A nanobody against a Sphingomonas aracearum restriction endonuclease

A loop leucine, flanked by a cysteine and a tyrosine, offered a hydrophobic surface amid charged side chains on a restriction endonuclease from Sphingomonas aracearum. A nanobody directed at this site was varied, each time starting from the best design so far, called the baseline. All structures were computed, and each effect reflects how a predicted interface was rated rather than a measurement.

Target sequence: MPSIKNHLSASFHTQEGRCLYCDQPMWLADPTAFAARWGLSRRQAARHQATAEHLRPKSDGGRDVAANIAAACSYCNHHRHPRGRATPALSPAKYRAHVQRRRARKGWHGFWPLVDVAGGGTPPRPSSVVQL

Starting nanobody: QVQLQESGGGLVQAGGSLRLSCAASGSGFEYNRVGWYRQAPGKQREFVAISIAGITKSAGSVKGRFTISRDNAKNTVYLQMNSLEPEDTAVYYCNVLTEDGQYWGQGTQVTVSA

Here is the predicted structure of the unmutated complex.
Amino acid sequence: MPSIKNHLSASFHTQEGRCLYCDQPMWLADPTAFAARWGLSRRQAARHQATAEHLRPKSDGGRDVAANIAAACSYCNHHRHPRGRATPALSPAKYRAHVQRRRARKGWHGFWPLVDVAGGGTPPRPSSVVQL
Amino acid sequence: QVQLQESGGGLVQAGGSLRLSCAASGSGFEYNRVGWYRQAPGKQREFVAISIAGITKSAGSVKGRFTISRDNAKNTVYLQMNSLEPEDTAVYYCNVLTEDGQYWGQGTQVTVSA
């Protein structure tokens, strides 16, 4: 969908290529370059795919508009919207706090291209090059 | 329509603090994305801080010194700026993204003297 892809891309840019929830880098278009840059397998890199995160889920009346579409990695997005639930249990802010607590215990997706960037240094620039 | 009014800018010595405010008119504020951007003379407008659904992020250059917050009941977003440096001198712009579009304030000047 062109509008969703545009909103995802805009949010990705605004978020400096970092996941809304886990703060780790993401990729939009080039998983191979991303994997090489961070020393990840393609399977690990797939978890870092930037995906359209509906802050208010579509099942709860959320619209495909720029204000409602943030960028989250595929792992965080999937786990906020588990199968069999119409609405996530946690608001975006509470879900982020949950993700950060799990990361602190090394229990989330277990990947960490950036060790700690919440209030830390400058993130790497996200890849904007399509290599396909 | 959303109208934005920034305030709180001014002249401050290095090491000082300022709190910028941006009052938004209109309804539906709670789902709006709110943020601060700045433009120094001769430079491009750059990201400072954003609040997305209550999740806040700030640029690396202001990390630990600037904090965005918002008060949905007052339709107001804030930027607390601490430990100011001359390099922070710029016009600061409030930005609000609504379901209907993106809106900018006129900007407020912040000048940090050595």

Numbering is sequential along each chain and follows no antibody scheme. All substitutions were in the nanobody.

The first variant changed Arg33 to Lys in CDR1. The arginine hydrogen-bonded to target Ser11 and the backbone of Ala66, Ala67 and Ile69. Predicted binding was stronger, and the variant became the baseline. Lysine kept these bonds except that to Ala67, against which it now rested. Its compact charged tip may have fitted the cluster of acceptors better.

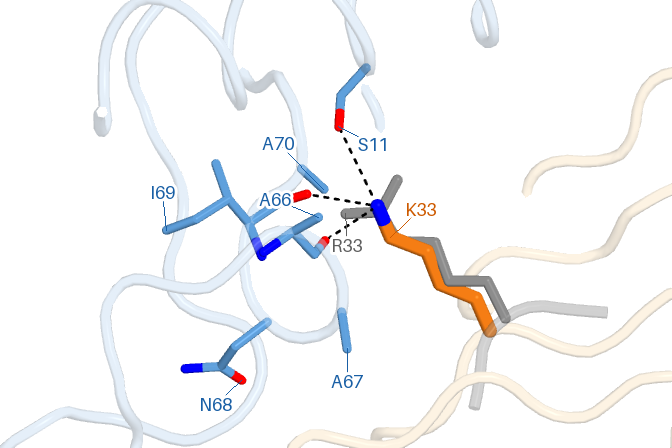
Arg33 to Lys beside target Ser11, Ala66, Ala67 and Ile69, with the old side chain gray, the new one orange and target residues blue. Throughout, dashed lines are the polar contacts of just the one model drawn; a bond that most other predictions lack is treated as absent in the text.

Ile50 to Ser was paired with Gly54 to Glu in CDR2, where the old residues grazed target Thr14 and Arg96, respectively. The modelled interaction got weaker. The nanobody shifted, leaving Ser50 without a steady partner and Glu54 just reaching target Ala93. Either substitution could have been responsible.

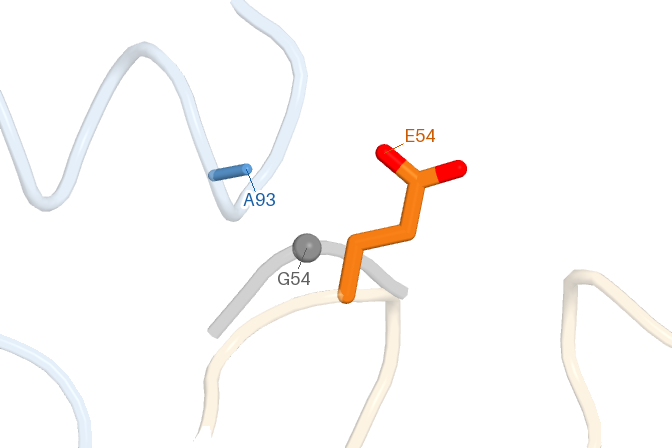
Gly54 to Glu near target Ala93, with the old binder laid onto the new pose.

In CDR3, Thr98 to Tyr enlarged a residue that only brushed target Ala67. Predicted binding was weaker. Tyrosine made the same marginal contact, so the contacts did not explain the loss.

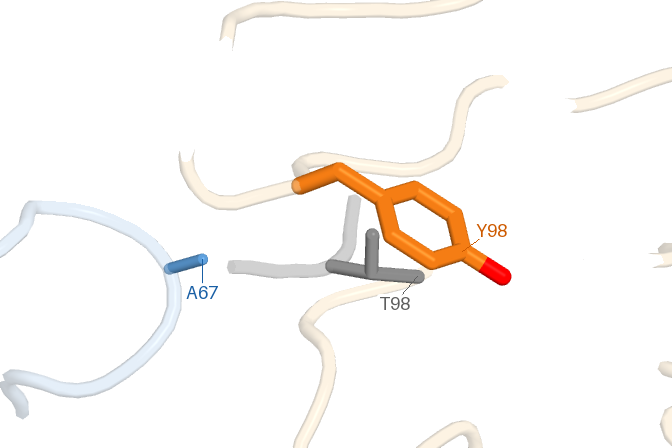
Thr98 to Tyr beside target Ala67.

Ile52 to Ala and Leu97 to Glu replaced side chains lying against target Leu20 and Ala67, respectively. The modelled interaction became far weaker, and the nanobody could no longer be placed reliably. Removing hydrophobic surface from CDR2 and CDR3 together was a plausible cause.

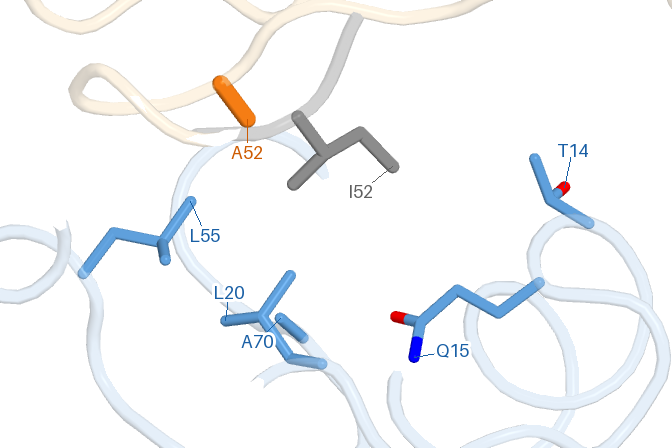
Ile52 to Ala with target Gln15, Leu20 and Leu55.

Another variant combined Gly54 to Ser with Asp100 to Gln. The glycine skimmed target Arg96, while the aspartate formed a salt bridge with target Arg63. Predicted binding weakened. Neither new residue held a steady contact, and the cost may have come from the lost charge pair, the replaced glycine or both.

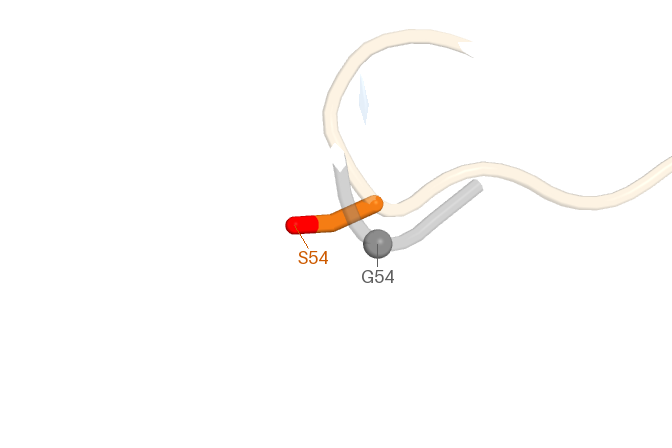
Gly54 to Ser, with the old binder superimposed on the new pose.

Tyr31 to Trp came with Ile55 to Glu. The tyrosine lay against target Leu55, Arg56 and Pro92, and the isoleucine against target Gln15 and Leu20. Predicted binding was much weaker, and no dependable arrangement of the complex emerged. A carboxylate beside target Leu20 was probably unfavorable, although the bulkier tryptophan could also have interfered.

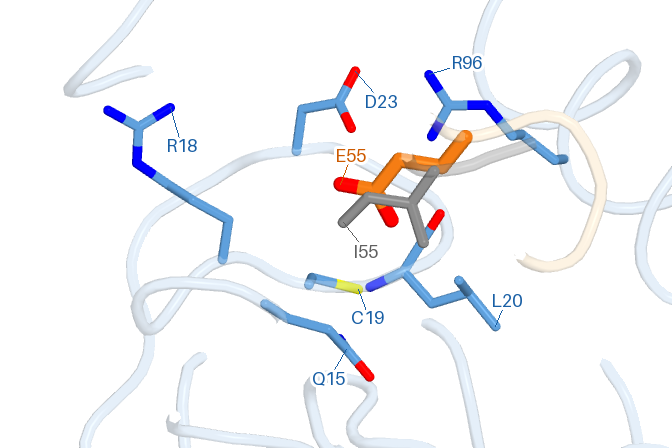
Ile55 to Glu with target Gln15, Leu20, Asp23 and Arg96.

Ala53 to Glu put a charge on a CDR2 residue that touched target Pro92. The modelled interaction was essentially unchanged, and the baseline kept alanine. Glutamate reached target Leu55 as well as Pro92, while gains and losses elsewhere may have offset one another.

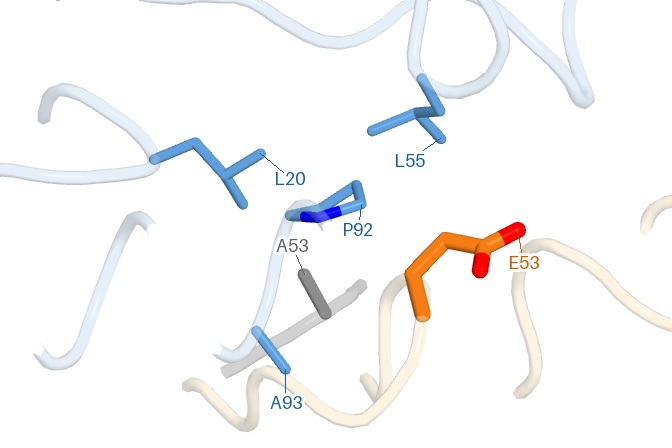
Ala53 to Glu beside target Leu55 and Pro92.

Gly54 to Ala added only a methyl group where the binder faintly touched target Arg96. Predicted binding was weaker. Alanine settled against Arg96, and binder Lys33 traded contact with target Ala67 for Leu55. Since every variant replacing this glycine had lost ground, the loop may have needed a backbone shape that glycine adopts most easily.

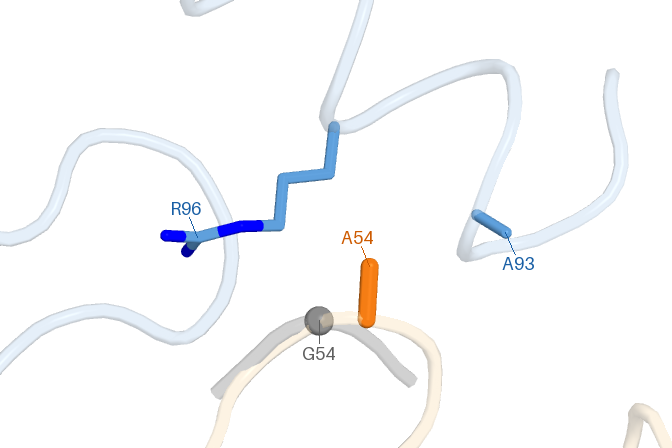
Gly54 to Ala near target Ala93 and Arg96.

Val34 to Ala and Ser58 to Asp altered residues with no steady hold on the target. The modelled interaction got stronger, and both entered the baseline. Ala34 remained out of contact and Asp58 scarcely reached target Glu16. However, hydrogen bonds appeared between binder Lys57 and the target Cys19 backbone, and between the binder Gly60 backbone and Glu16, while binder Tyr31 and Glu99 lost packing against target Arg56 and Arg63, respectively. The benefit seemed indirect and could not be assigned to either substitution.

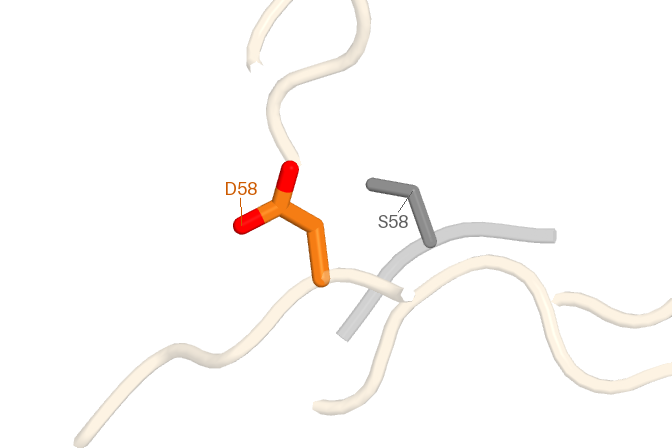
Ser58 to Asp in the nanobody.

Ile52 to Asp was combined with Ala59 to Tyr. The isoleucine nestled among target Gln15, Leu20 and Leu55, and the alanine grazed target Glu16. Predicted binding was far weaker. Asp52 retained only Leu20, Tyr59 met Gln15, and binder Gly60 lost its hydrogen bond. Stripping water from a charge beside the leucines was probably costly, though the tyrosine may have contributed.

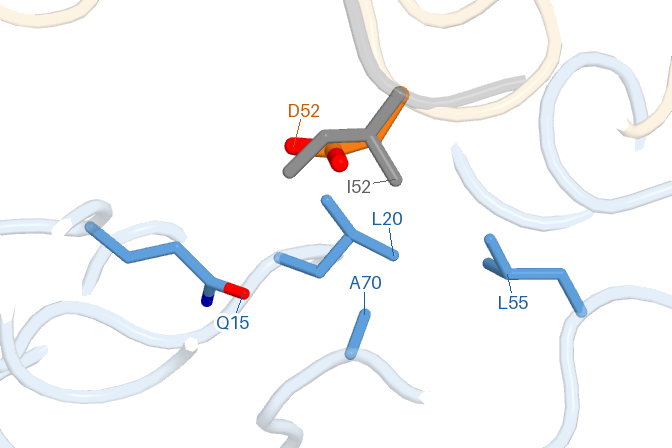
Ile52 to Asp among target Gln15, Leu20 and Leu55.

Lys33 to Val removed the amine that bonded to target Ser11 and the backbone of Ala66 and Ile69. This alone made the modelled interaction much weaker. Valine merely brushed target Ala67, and the binder also lost packing at target Thr14 and the Gly60 bond to target Glu16. A long hydrogen-bond donor here appeared to anchor the wider interface.

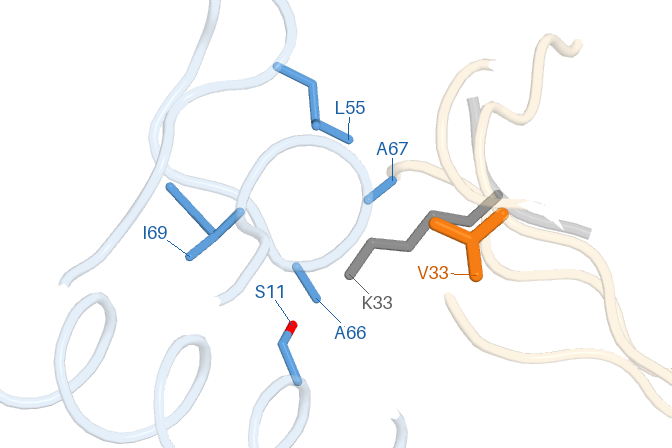
Lys33 to Val with target Ser11, Ala66, Ala67 and Ile69.

Lys57 to Met replaced a CDR2 side chain that bonded to the target Cys19 backbone, leaned on Leu20 and formed a salt bridge with Asp23, while lying near the like charge of target Arg96. Predicted binding was stronger, and methionine was carried forward. It lay against target Gln15, Arg18 and Leu20, and the backbone of binder Asp58 gained a hydrogen bond to Arg18. Nonpolar packing and relief of repulsion apparently outweighed the lost polar bonds.

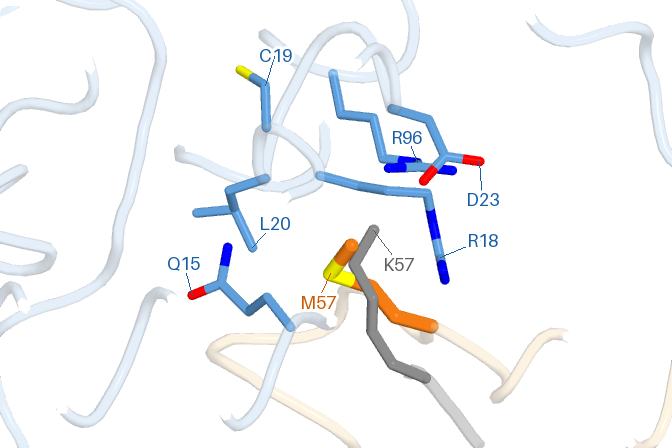
Lys57 to Met among target Gln15, Arg18, Leu20, Asp23 and Arg96.

Ile52 to Val trimmed the side chain that met target Gln15, Leu20 and Leu55. The modelled interaction held about level, so isoleucine stayed. Valine gave up Gln15 but kept both leucines, suggesting that they were the more important partners.

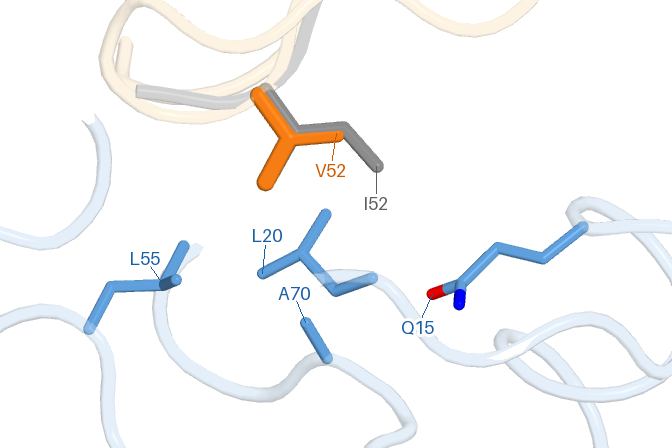
Ile52 to Val beside target Gln15, Leu20 and Leu55.

Ala53 to Met lengthened a residue resting on target Leu55 and Pro92. Predicted binding was much the same, and the baseline stood. Methionine touched the same partners, so the position seemed to accommodate extra length without rewarding it.

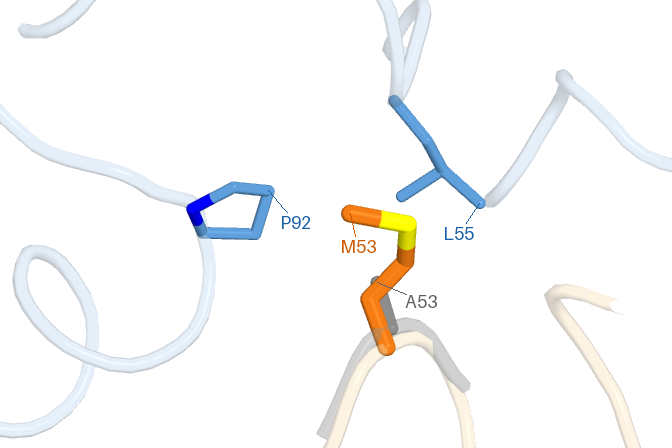
Ala53 to Met against target Leu55 and Pro92.

Ile52 to Asn placed a neutral amide where isoleucine contacted target Gln15, Leu20 and Leu55. The modelled interaction weakened. Like aspartate, asparagine kept only Leu20, which implied that polarity suited this spot poorly even without a charge.

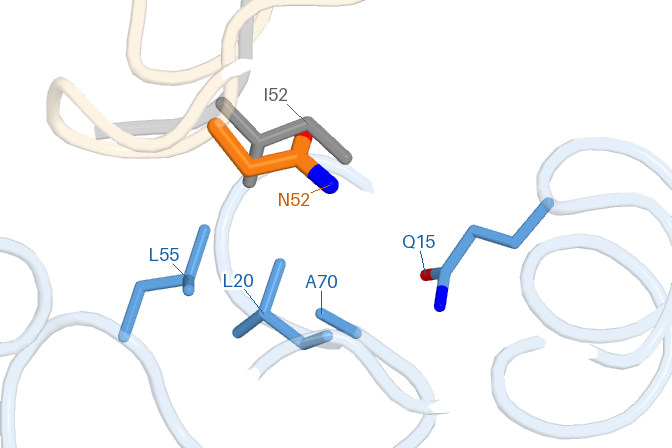
Ile52 to Asn with target Gln15, Leu20 and Leu55.

Ile55 to Ser accompanied Leu97 to Tyr. In this baseline the isoleucine spanned target Leu20, Tyr21, Pro92, Ala93 and Arg96, and the leucine covered target Ala66 and Ala67. Predicted binding became far weaker. The nanobody moved, and although Tyr97 kept both alanines, Ser55 only skimmed Leu20 and Arg96. Losing the isoleucine's broad nonpolar contact was the likelier cause, but it was not tested alone.

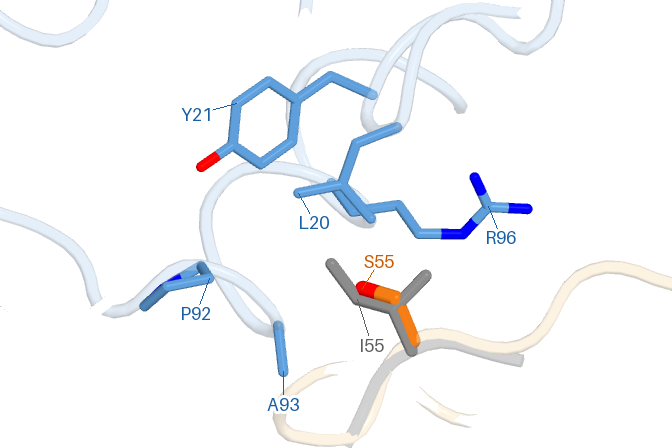
Ile55 to Ser among target Leu20, Tyr21, Pro92, Ala93 and Arg96.

Leu97 to Gln made the residue over target Ala66 and Ala67 polar. There was no clear change in the modelled interaction, and leucine was retained. Glutamine touched only Ala67, suggesting that full hydrophobic coverage was dispensable here.

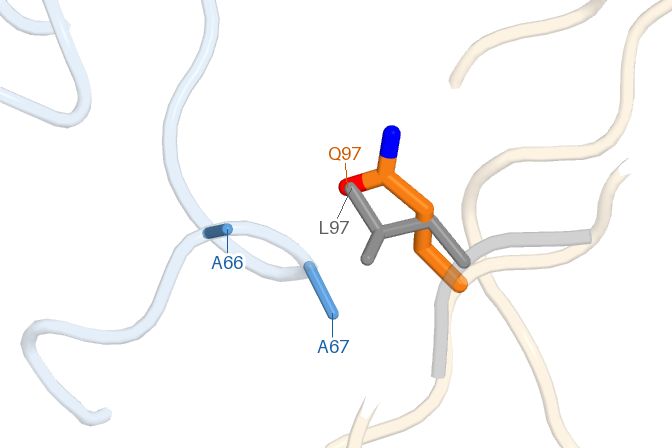
Leu97 to Gln beside target Ala66 and Ala67.

Ala53 to Leu was joined with Leu97 to Asp. The alanine had touched target Leu55 and Pro92, and the leucine target Ala66 and Ala67. Predicted binding was weaker. Leu53 kept only Leu55, Asp97 kept only Ala67, and binder Ile52 lost target Gln15. Either branched bulk at position 53 or a charge over the alanines might have accounted for this.

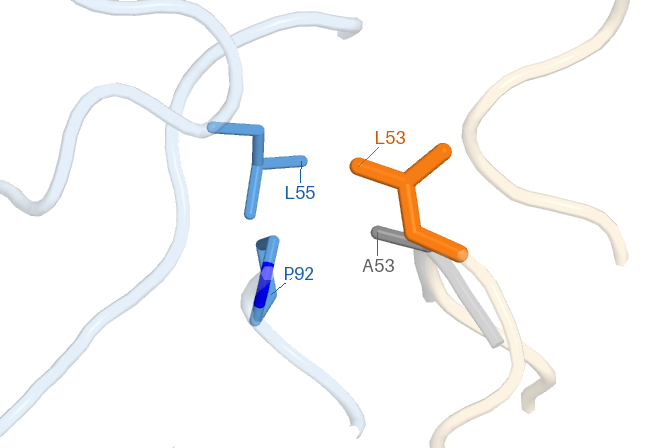
Ala53 to Leu near target Leu55 and Pro92.

The best design overall carried Arg33 to Lys, Val34 to Ala, Ser58 to Asp and Lys57 to Met. Its predicted binding was far stronger than that of the starting nanobody, and its interface was modelled with confidence.

Final nanobody: QVQLQESGGGLVQAGGSLRLSCAASGSGFEYNKAGWYRQAPGKQREFVAISIAGITMDAGSVKGRFTISRDNAKNTVYLQMNSLEPEDTAVYYCNVLTEDGQYWGQGTQVTVSA

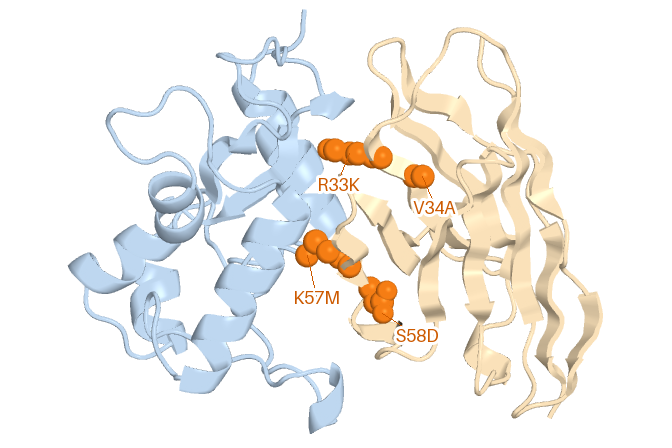
The whole final complex, with the target pale blue, the binder pale orange and side chains that differ from the start as orange spheres.

The predictions favored a polar anchor combined with hydrophobic cover around target Leu20. Lysine served best at binder position 33, donating hydrogen bonds to target Ser11 and the backbone of Ala66 and Ile69. The cover came from binder isoleucine or valine at 52, isoleucine at 55 and methionine rather than lysine at 57, with glycine kept at 54. Binder Ala34 and Asp58 were favored as a pair, and the best design retained a salt bridge from its Glu99 to target Arg63. Binder position 53 tolerated glutamate or methionine, and 97 tolerated glutamine.

Within the binder, the predictions disfavored a short nonpolar residue at 33, a polar one at 52, even a methyl group at 54, and tyrosine at 98. Polar residues at 55 and acidic ones at 97 also looked worth avoiding, though that evidence came only from paired substitutions.